The starting design is a nanobody that sits against the strands and loops of UPF0102 protein LZ24_01359 from Desulfobotulus, using all three CDRs and part of its framework.

Target: MSGLFSRIKGLAAERAACDFLKGAGFCILEKNFRSRFGEIDIVAREGDTLVFVEVKARSSSGYGSAFEAVDRRKQQKILRTALFYISRNLLDDPYLRFDVISVNANGQCFHIPDAFGPEE

Starting nanobody: QVKLEESGGGLVQAGGSLRLSCAASGRFSSINTVGWFRQTPGKERELVAAIRIASGRTHYADSVKGRFTISRDNAKSTVYLQMNSLKPEDTAVYYCAANLRSENKGYWGPGTQVTVSS

Structure prediction before any mutation:
Amino acid sequence: MSGLFSRIKGLAAERAACDFLKGAGFCILEKNFRSRFGEIDIVAREGDTLVFVEVKARSSSGYGSAFEAVDRRKQQKILRTALFYISRNLLDDPYLRFDVISVNANGQCFHIPDAFGPEE
Amino acid sequence: QVKLEESGGGLVQAGGSLRLSCAASGRFSSINTVGWFRQTPGKERELVAAIRIASGRTHYADSVKGRFTISRDNAKSTVYLQMNSLKPEDTAVYYCAANLRSENKGYWGPGTQVTVSS
């Protein structure tokens, strides 16, 4: 697959994840938040909880590896970027959560709440 | 490697209760999060509840809040879903799934049928 096809799949997956989260009652705060440490695909809120979401686009339509972990190096970049977001927006000790949404080739979303975090 | 196996499904009347079990064999201590998902024919699997194994922090879909309770027993390497006040709409195949802290791989059980009659 060329980089163009990968980029198109990534854009479609992020759109699907945002639509999924809105339908599940989340408030989308930001998309594609970037810092010098990394980036976060979606910043959202569920009730009082600030939720940082990693979106994983899959080539297959099956359920095989839909419930996959984010590798540890990527987790650390997300954690540092989340702390930057909190500091920049002057948030005072918010409840935090790090979620994963896996999106298959058919646009189906598999939401893994609390998929990783600092106590690891 | 982790293997997941659900049990406790069956037929129950509306208003009744069932308790599902998800038994994990292998490296239970490596599991970060266990989720229960459900699927009806022709529809997508949807999240029902999830629990973070280390902290015990729980998450629920709005449609089951107040009726379902997810819990863990780390000594038995088992996650439970207590389903109370069951409705016909809860009829589905229920799957448990787990992700690991240290591997880029997730695991699914084969599923257990829950049928709620009116």
């Amino acid at each position: 697959m060329s980089g163009l096809f990968s980029r198109i799949k990534g854009l479609a997956a992020e759109r699907a994840a945002c639509d999924f989260l809105k339908g599940a009652g989340f408030c989308i705060l930001e998309k594609n938040f970037r810092s010098r440490f990394g980036e976060i695909d979606i910043v959202a809120r569920e009730g009082d909880t600030l939720v940082f979401v990693e979106v994983k686009a899959r080539s297959s339509s099956g359920y095989g590896s839909a419930f996959e972990a984010v590798d540890r190096r990527k987790q650390q970049k997300i954690l540092r970027t989340a702390l930057f977001y909190i500091s920049r927006n002057l948030l005072d000790d918010p409840y935090l959560r790090f979620d994963v949404i896996s999106v298959n080739a058919n646009g189906q979303c598999f939401h893994i709440p609390d998929a990783f975090g600092p106590e690891e | 490697q982790v293997k997941l196996e659900e049990s406790g499904g069956g037929l129950v009347q509306a208003g009744g209760s069932l308790r599902l079990s998800c038994a994990a064999s292998g490296r239970f201590s490596s599991i970060n999060t266990v989720g229960w998902f459900r699927q009806t024919p022709g529809k997508e699997r949807e999240l029902v509840a999830a629990i973070r194994i280390a902290s015990g922090r729980t998450h629920y879909a709005d449609s089951v809040k107040g009726r379902f309770t997810i819990s863990r027993d780390n000594a038995k390497s088992t996650v439970y879903l207590q389903m109370n006040s069951l409705k016909p709409e809860d009829t589905a195949v229920y799957y448990c799934a787990a992700n690991l802290r240290s591997e880029n791989k997730g695991y699914w059980g084969p599923g257990t049928q829950v049928t709620v009659s009116s």

The structures and binding effects here all come from computation rather than experiment. Numbering is sequential along each chain, not by an antibody scheme, and residues are the nanobody's unless marked as the target's.

The polar contacts converge on target D114: R52 and R57 form salt bridges with it, H59 hydrogen-bonds to it, and N32 and T33 bond to its backbone. Next door, L47 and A50 rest on target P113. F37, A97 and N99 gather around target F67, while framework residues Q39, R45 and W108 meet target Y63.

## Mutant 1: A97G and R101K

With A97G and R101K in CDR3, the nanobody is a better predicted binder, and this mutant becomes the current lead. Glycine gives up alanine's packing on target F67, and position 101 leaves target E120 to graze target R72 and Q75. Elsewhere, R52 gains a hydrogen bond to the backbone of target G117, and Q39 loses its bond to target Y63. These contacts do not readily explain the gain, and neither substitution can be credited alone.

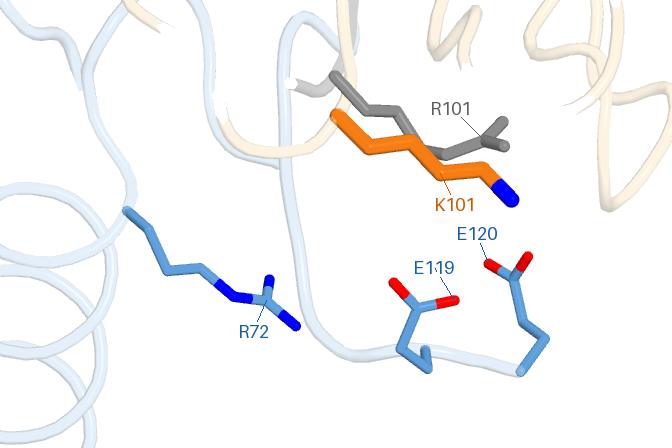
R101K near target R72, E119 and E120, with the old side chain gray, the new one orange and target residues blue. These views use one predicted model apiece and draw its polar contacts as dashes; the text counts only contacts that most of the models share.

## Mutant 2: R57Y and N104D

Combining R57Y in CDR2 with N104D in CDR3 gives a far poorer predicted binder, with no reliable pose. In the current lead, R57 pairs with target D114 and N104 lies against target A69 and D71. Tyrosine cannot keep the salt bridge, and aspartate may be repelled by target D71.

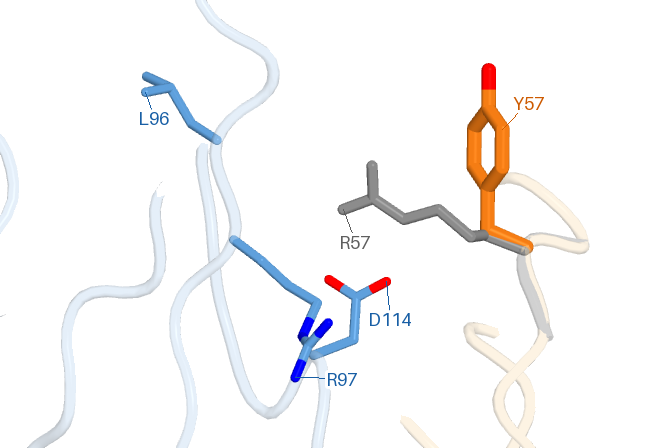
R57Y laid onto the earlier design's pose, beside target L96, R97 and D114.

## Mutant 3: T33I and N104D

The mutant carrying T33I in CDR1 and N104D is a much poorer predicted binder, and its placement is uncertain. T33 hydrogen-bonds to the backbone of target D114, and isoleucine has no hydroxyl to offer. N104D again brings an acid near target D71, so either change could be responsible.

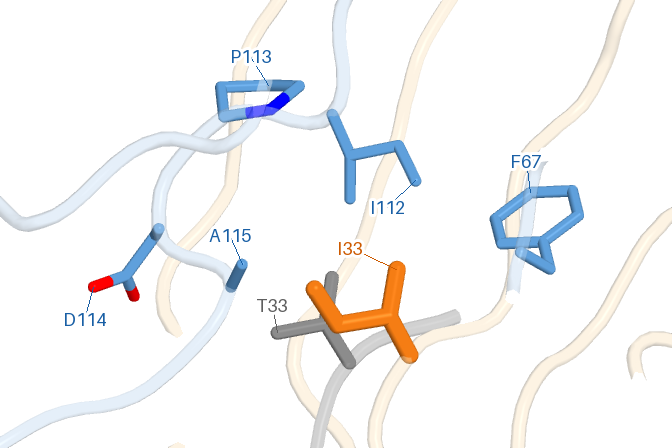
T33I with target F67 and I112 through A115.

## Mutant 4: R52N and E103K

R52N in CDR2 and E103K in CDR3 make a poorer predicted binder, without a trustworthy pose. R52 bridges target D114 and E120 and bonds to the backbone of target G117 and P118, a network probably beyond a short, neutral asparagine. E103 only brushes target A69, though its charge reversal may also matter.

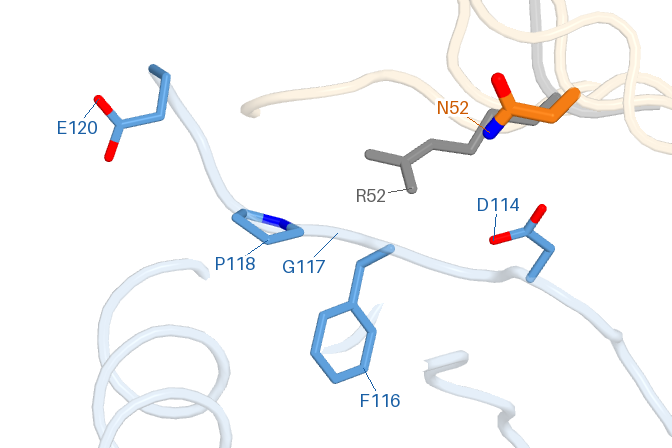
R52N among target D114, G117, P118 and E120.

## Mutant 5: K105R

K105R in CDR3 leaves predicted binding about the same and is not carried forward. Either basic side chain only skims target F67 and A69. R52 loses its salt bridge to target E120, which suggests that this pairing is dispensable.

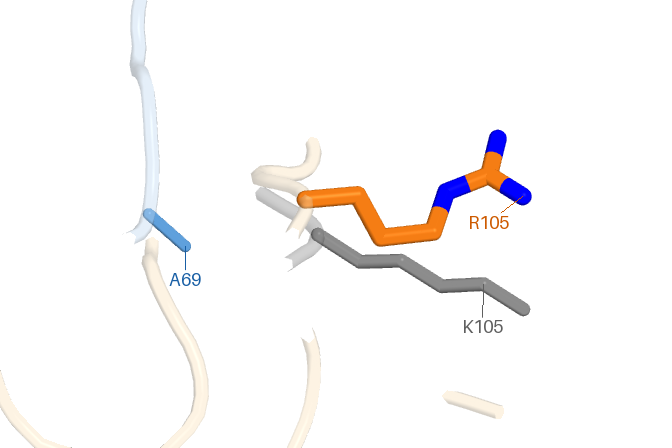
K105R next to target A69.

## Mutant 6: R52N and G97V

Pairing R52N with G97V yields a far poorer predicted binder that cannot be placed with confidence. Arginine's charge at target D114 is removed, and a branched side chain replaces a glycine lying close to target F67. The drop exceeds that of mutant 4, hinting that valine crowds the site, although the two also differ at position 103.

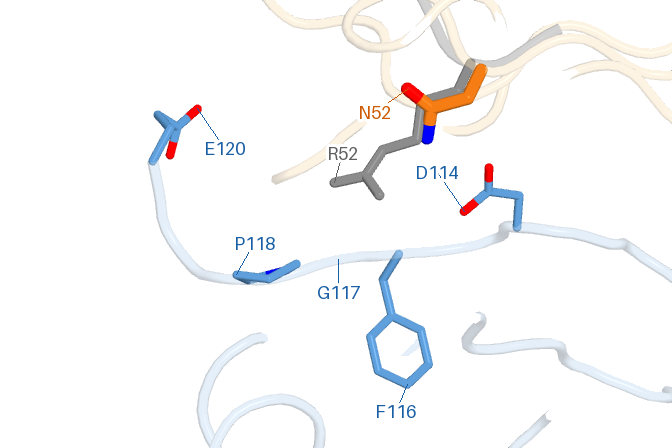
R52N facing target D114, F116, G117, P118 and E120.

## Mutant 7: N104D and G106D

Two CDR3 substitutions, N104D and G106D, produce a much poorer predicted binder with no settled pose. Besides the possible repulsion between D104 and target D71, a charged side chain now appears where G106 passes lightly over target S65, A66 and F67. That largely nonpolar patch probably offers little to a carboxylate.

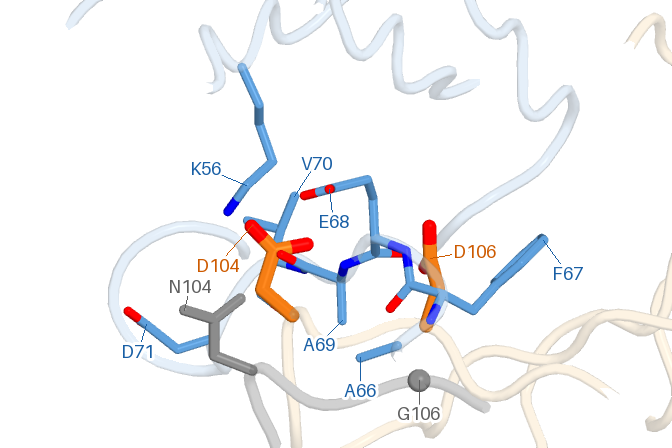
N104D and G106D laid onto the earlier design's pose, with target K56 and A66 through D71.

## Mutant 8: A54G and N99R

With A54G in CDR2 and N99R in CDR3, the design is a far poorer predicted binder, and its position on the target is unresolved. A54 hardly reaches target E120, whereas N99 lies against target F67 and bonds to the backbone of target A115. A long arginine in that niche is the likelier culprit, but it is not tested alone.

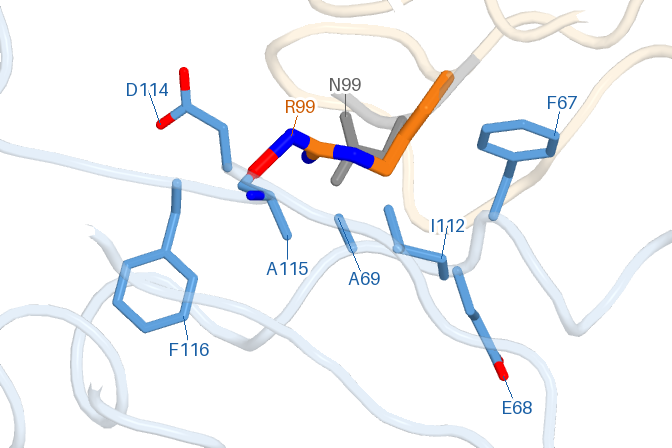
N99R amid target F67, I112, A115 and F116.

## Mutant 9: A54D and R57H

A54D and R57H, both in CDR2, give a much poorer predicted binder. No dependable pose emerges, but charge offers a plausible reason: a mostly neutral histidine replaces the arginine paired with target D114, and an acid replaces the alanine near target E120.

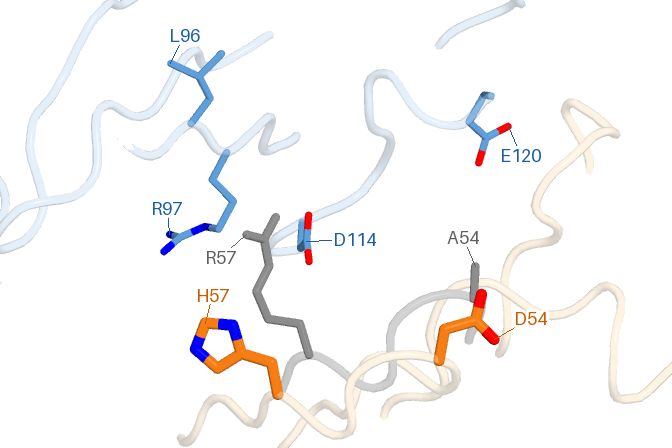
R57H and A54D with target L96, R97, D114 and E120.

## Mutant 10: G106S

G106S alone makes a far poorer predicted binder, lacking a credible pose. Glycine's light contact with target S65, A66 and F67 would not suggest such sensitivity. Perhaps there is no room for even a small side chain, or CDR3 needs a backbone shape that favors glycine.

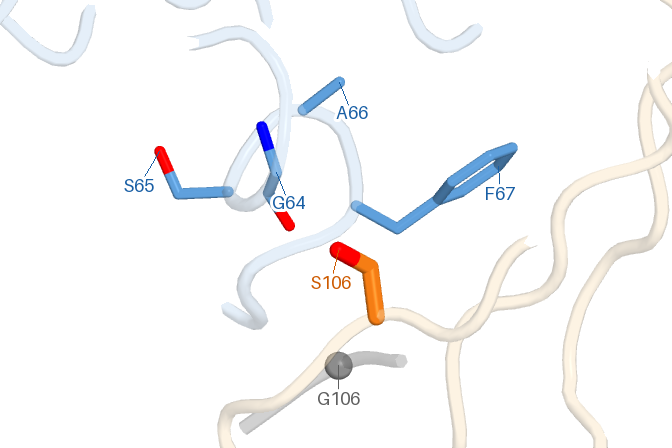
G106S alongside target G64, S65, A66 and F67.

## Mutant 11: H59E

The CDR2 mutant H59E is a far poorer predicted binder and cannot be reliably positioned. Histidine lies against target R97, P113 and D114 and hydrogen-bonds to the last. Glutamate removes the ring and probably repels target D114, despite the basic target R97 nearby.

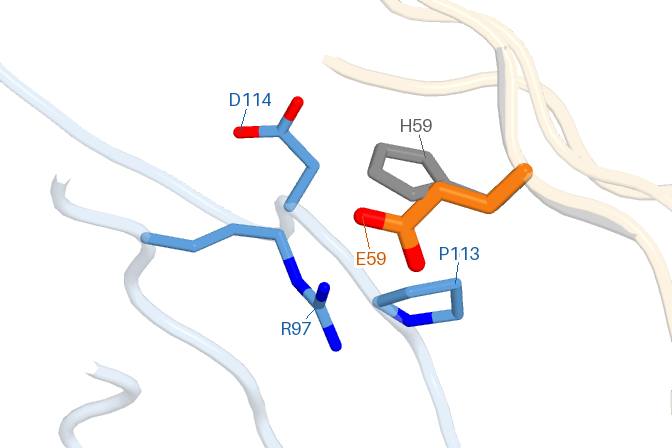
H59E laid onto the earlier design's pose, against target R97, P113 and D114.

## Mutant 12: Y107V

Y107V in CDR3 gives a comparable predicted binder, and the current lead keeps its tyrosine. Y107 makes only glancing contact with target S65, A66 and F67, and valine still grazes the latter two. The ring seems to contribute little.

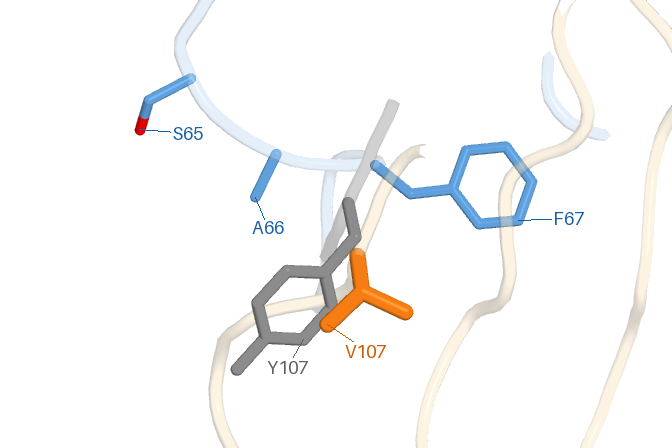
Y107V near target S65, A66 and F67.

## Mutant 13: T33Q and G97N

Together, T33Q and G97N make a much poorer predicted binder whose pose is unclear. Glutamine is polar but may be too long to reproduce threonine's bond to the backbone of target D114. Asparagine, meanwhile, adds polar bulk where glycine just meets target F67.

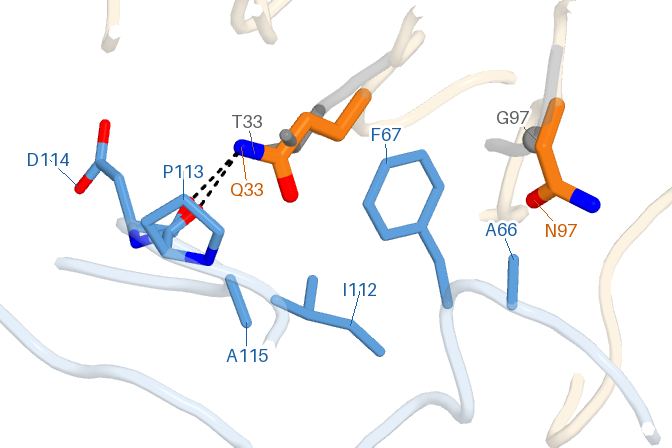
T33Q and G97N with target A66, F67 and I112 through A115.

## Mutant 14: R57N and K101Y

Introducing R57N and K101Y results in a far poorer predicted binder, with no well-defined placement. K101 only brushes target R72 and Q75, so suspicion falls on losing R57's salt bridge to target D114. Tyrosine and histidine also fare badly at 57, though always alongside another substitution.

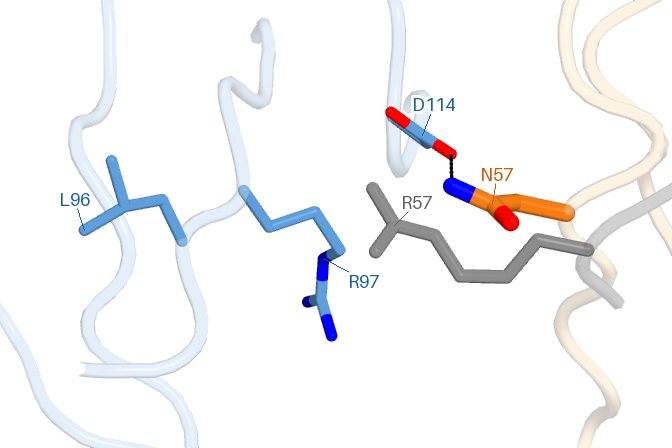
R57N beside target L96, R97 and D114.

## Mutant 15: N99Y

On its own, N99Y gives a much poorer predicted binder and no convincing pose. An aromatic ring might seem a good partner for target F67, but it probably cannot fit where the compact amide both touches that residue and bonds to the backbone of target A115. The same size argument would cover N99R.

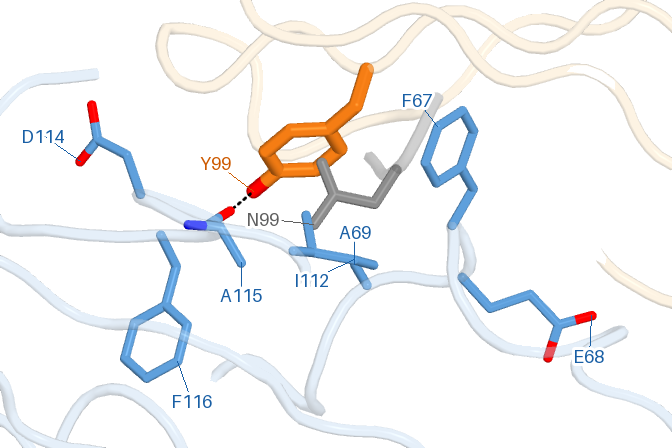
N99Y among target F67, I112, A115 and F116.

## Mutant 16: A50L and A98V

A50L in CDR2 plus A98V in CDR3 is a far poorer predicted binder, of uncertain orientation. A50 already sits against target P113, and A98 is at the edge of contact with target F67. Larger side chains may overfill the interface or disturb the nanobody's own packing.

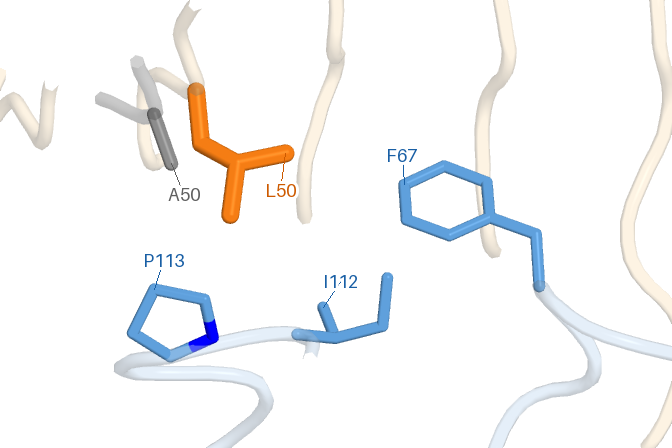
A50L with target F67, I112 and P113.

## Mutant 17: N104R

N104R makes a better predicted binder, which becomes the current lead. Where asparagine rests on target A69 and D71, arginine forms a backbone-to-backbone hydrogen bond with target A69. Its positive charge plausibly suits target E68 and D71, consistent with the poor showing of every mutant containing N104D. R52 again loses its bridge to target E120.

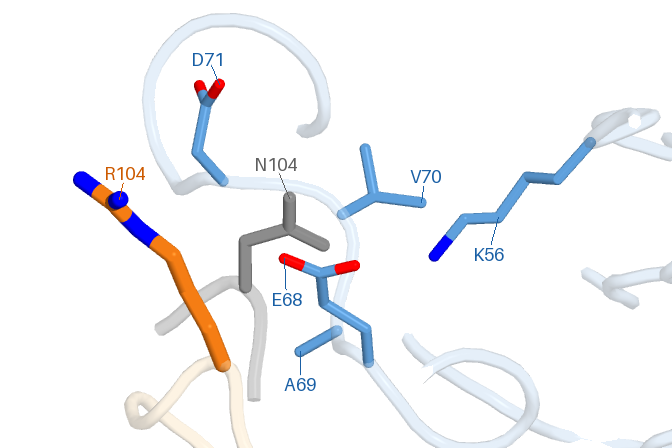
N104R beside target K56 and E68 through D71.

## Mutant 18: R52K and G97M

Adding R52K and G97M gives a far poorer predicted binder, with no secure pose. In the current lead, R52 bridges target D114 and E119 and bonds to the backbone of target G117. Lysine keeps the charge but not arginine's spread of hydrogen-bond donors, and methionine may crowd target F67, which glycine only skims.

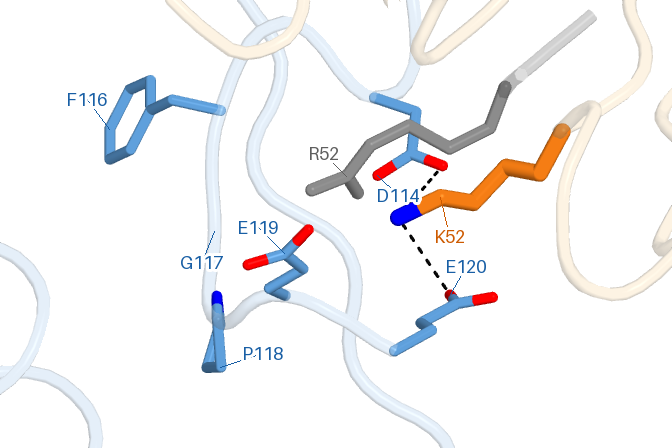
R52K among target D114, G117, E119 and E120.

## Mutant 19: G35P and G97A

With G35P in CDR1 and the reversion G97A, the design is a better predicted binder, and both are kept. Alanine restores packing on target F67. Position 35 has no steady target contact before or after, so proline might act by stiffening the backbone, but the two effects cannot be separated.

Elsewhere, N99 gains packing on target I112, R52 bonds to the backbone of target P118, and the K101 backbone bonds to target Q75. In exchange, F37 leaves target F67, and N32 and R57 lose bonds to the backbones of target D114 and L96, respectively.

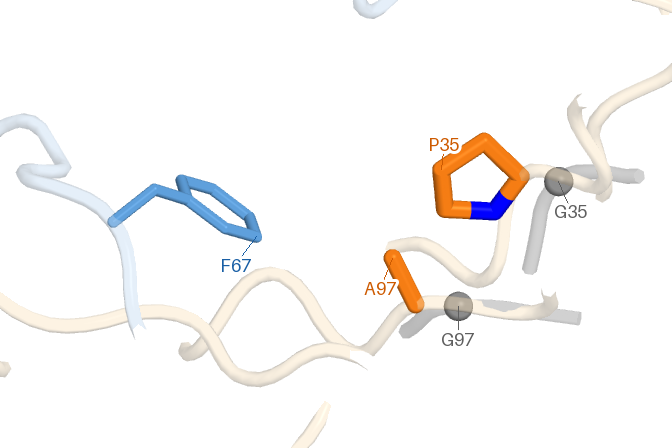
G97A and G35P with target F67.

## What the target wants

Mutant 19 is the best design overall, differing from the start by G35P, R101K and N104R. It is a far better predicted binder than the start, although its modelled interface is only moderately confident.

Final nanobody: QVKLEESGGGLVQAGGSLRLSCAASGRFSSINTVPWFRQTPGKERELVAAIRIASGRTHYADSVKGRFTISRDNAKSTVYLQMNSLKPEDTAVYYCAANLKSERKGYWGPGTQVTVSS

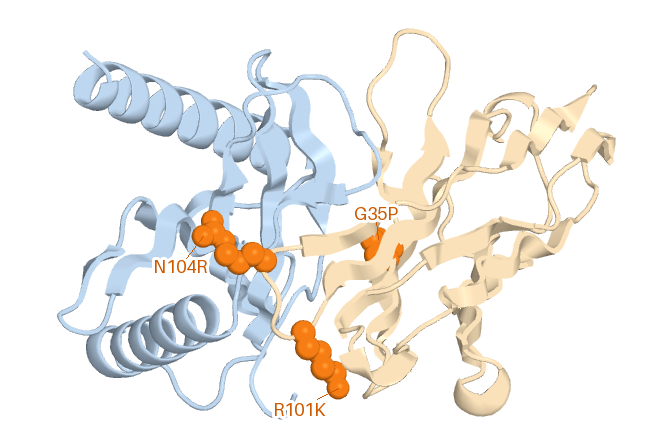
The final complex, with the target pale blue, the nanobody pale orange and side chains that differ from the start as orange spheres.

The predictions favor positive charge and hydrogen-bond donors around target D114: arginines at 52 and 57, histidine at 59, and short polar residues at 32, 33 and 99 to meet the backbone of target D114 and A115. The neighboring nonpolar sites appear to suit small partners, with alanine at 50 joining L47 on target P113 and alanine at 97 on target F67.

They also favor a CDR3 that runs close along the target's main chain. S102, R104, G106 and framework W108 make backbone-to-backbone bonds with target R72, A69, F67 and S65, respectively. Glycine is preferred at 106 and arginine at 104, where it finally pairs with target E68. Aromatic F37 and W108 cover target F110, while E44, R45 and W108 surround target Y63.

Positions 105 and 107 tolerate the substitutions tried. The predictions argue most directly against an acid at 59, a bulky ring at 99 and even a small side chain at 106. From paired substitutions, and so less certainly, they also discourage acids at 54 or 104, replacing T33, R52 or R57, and going beyond alanine's size at 50 or 97.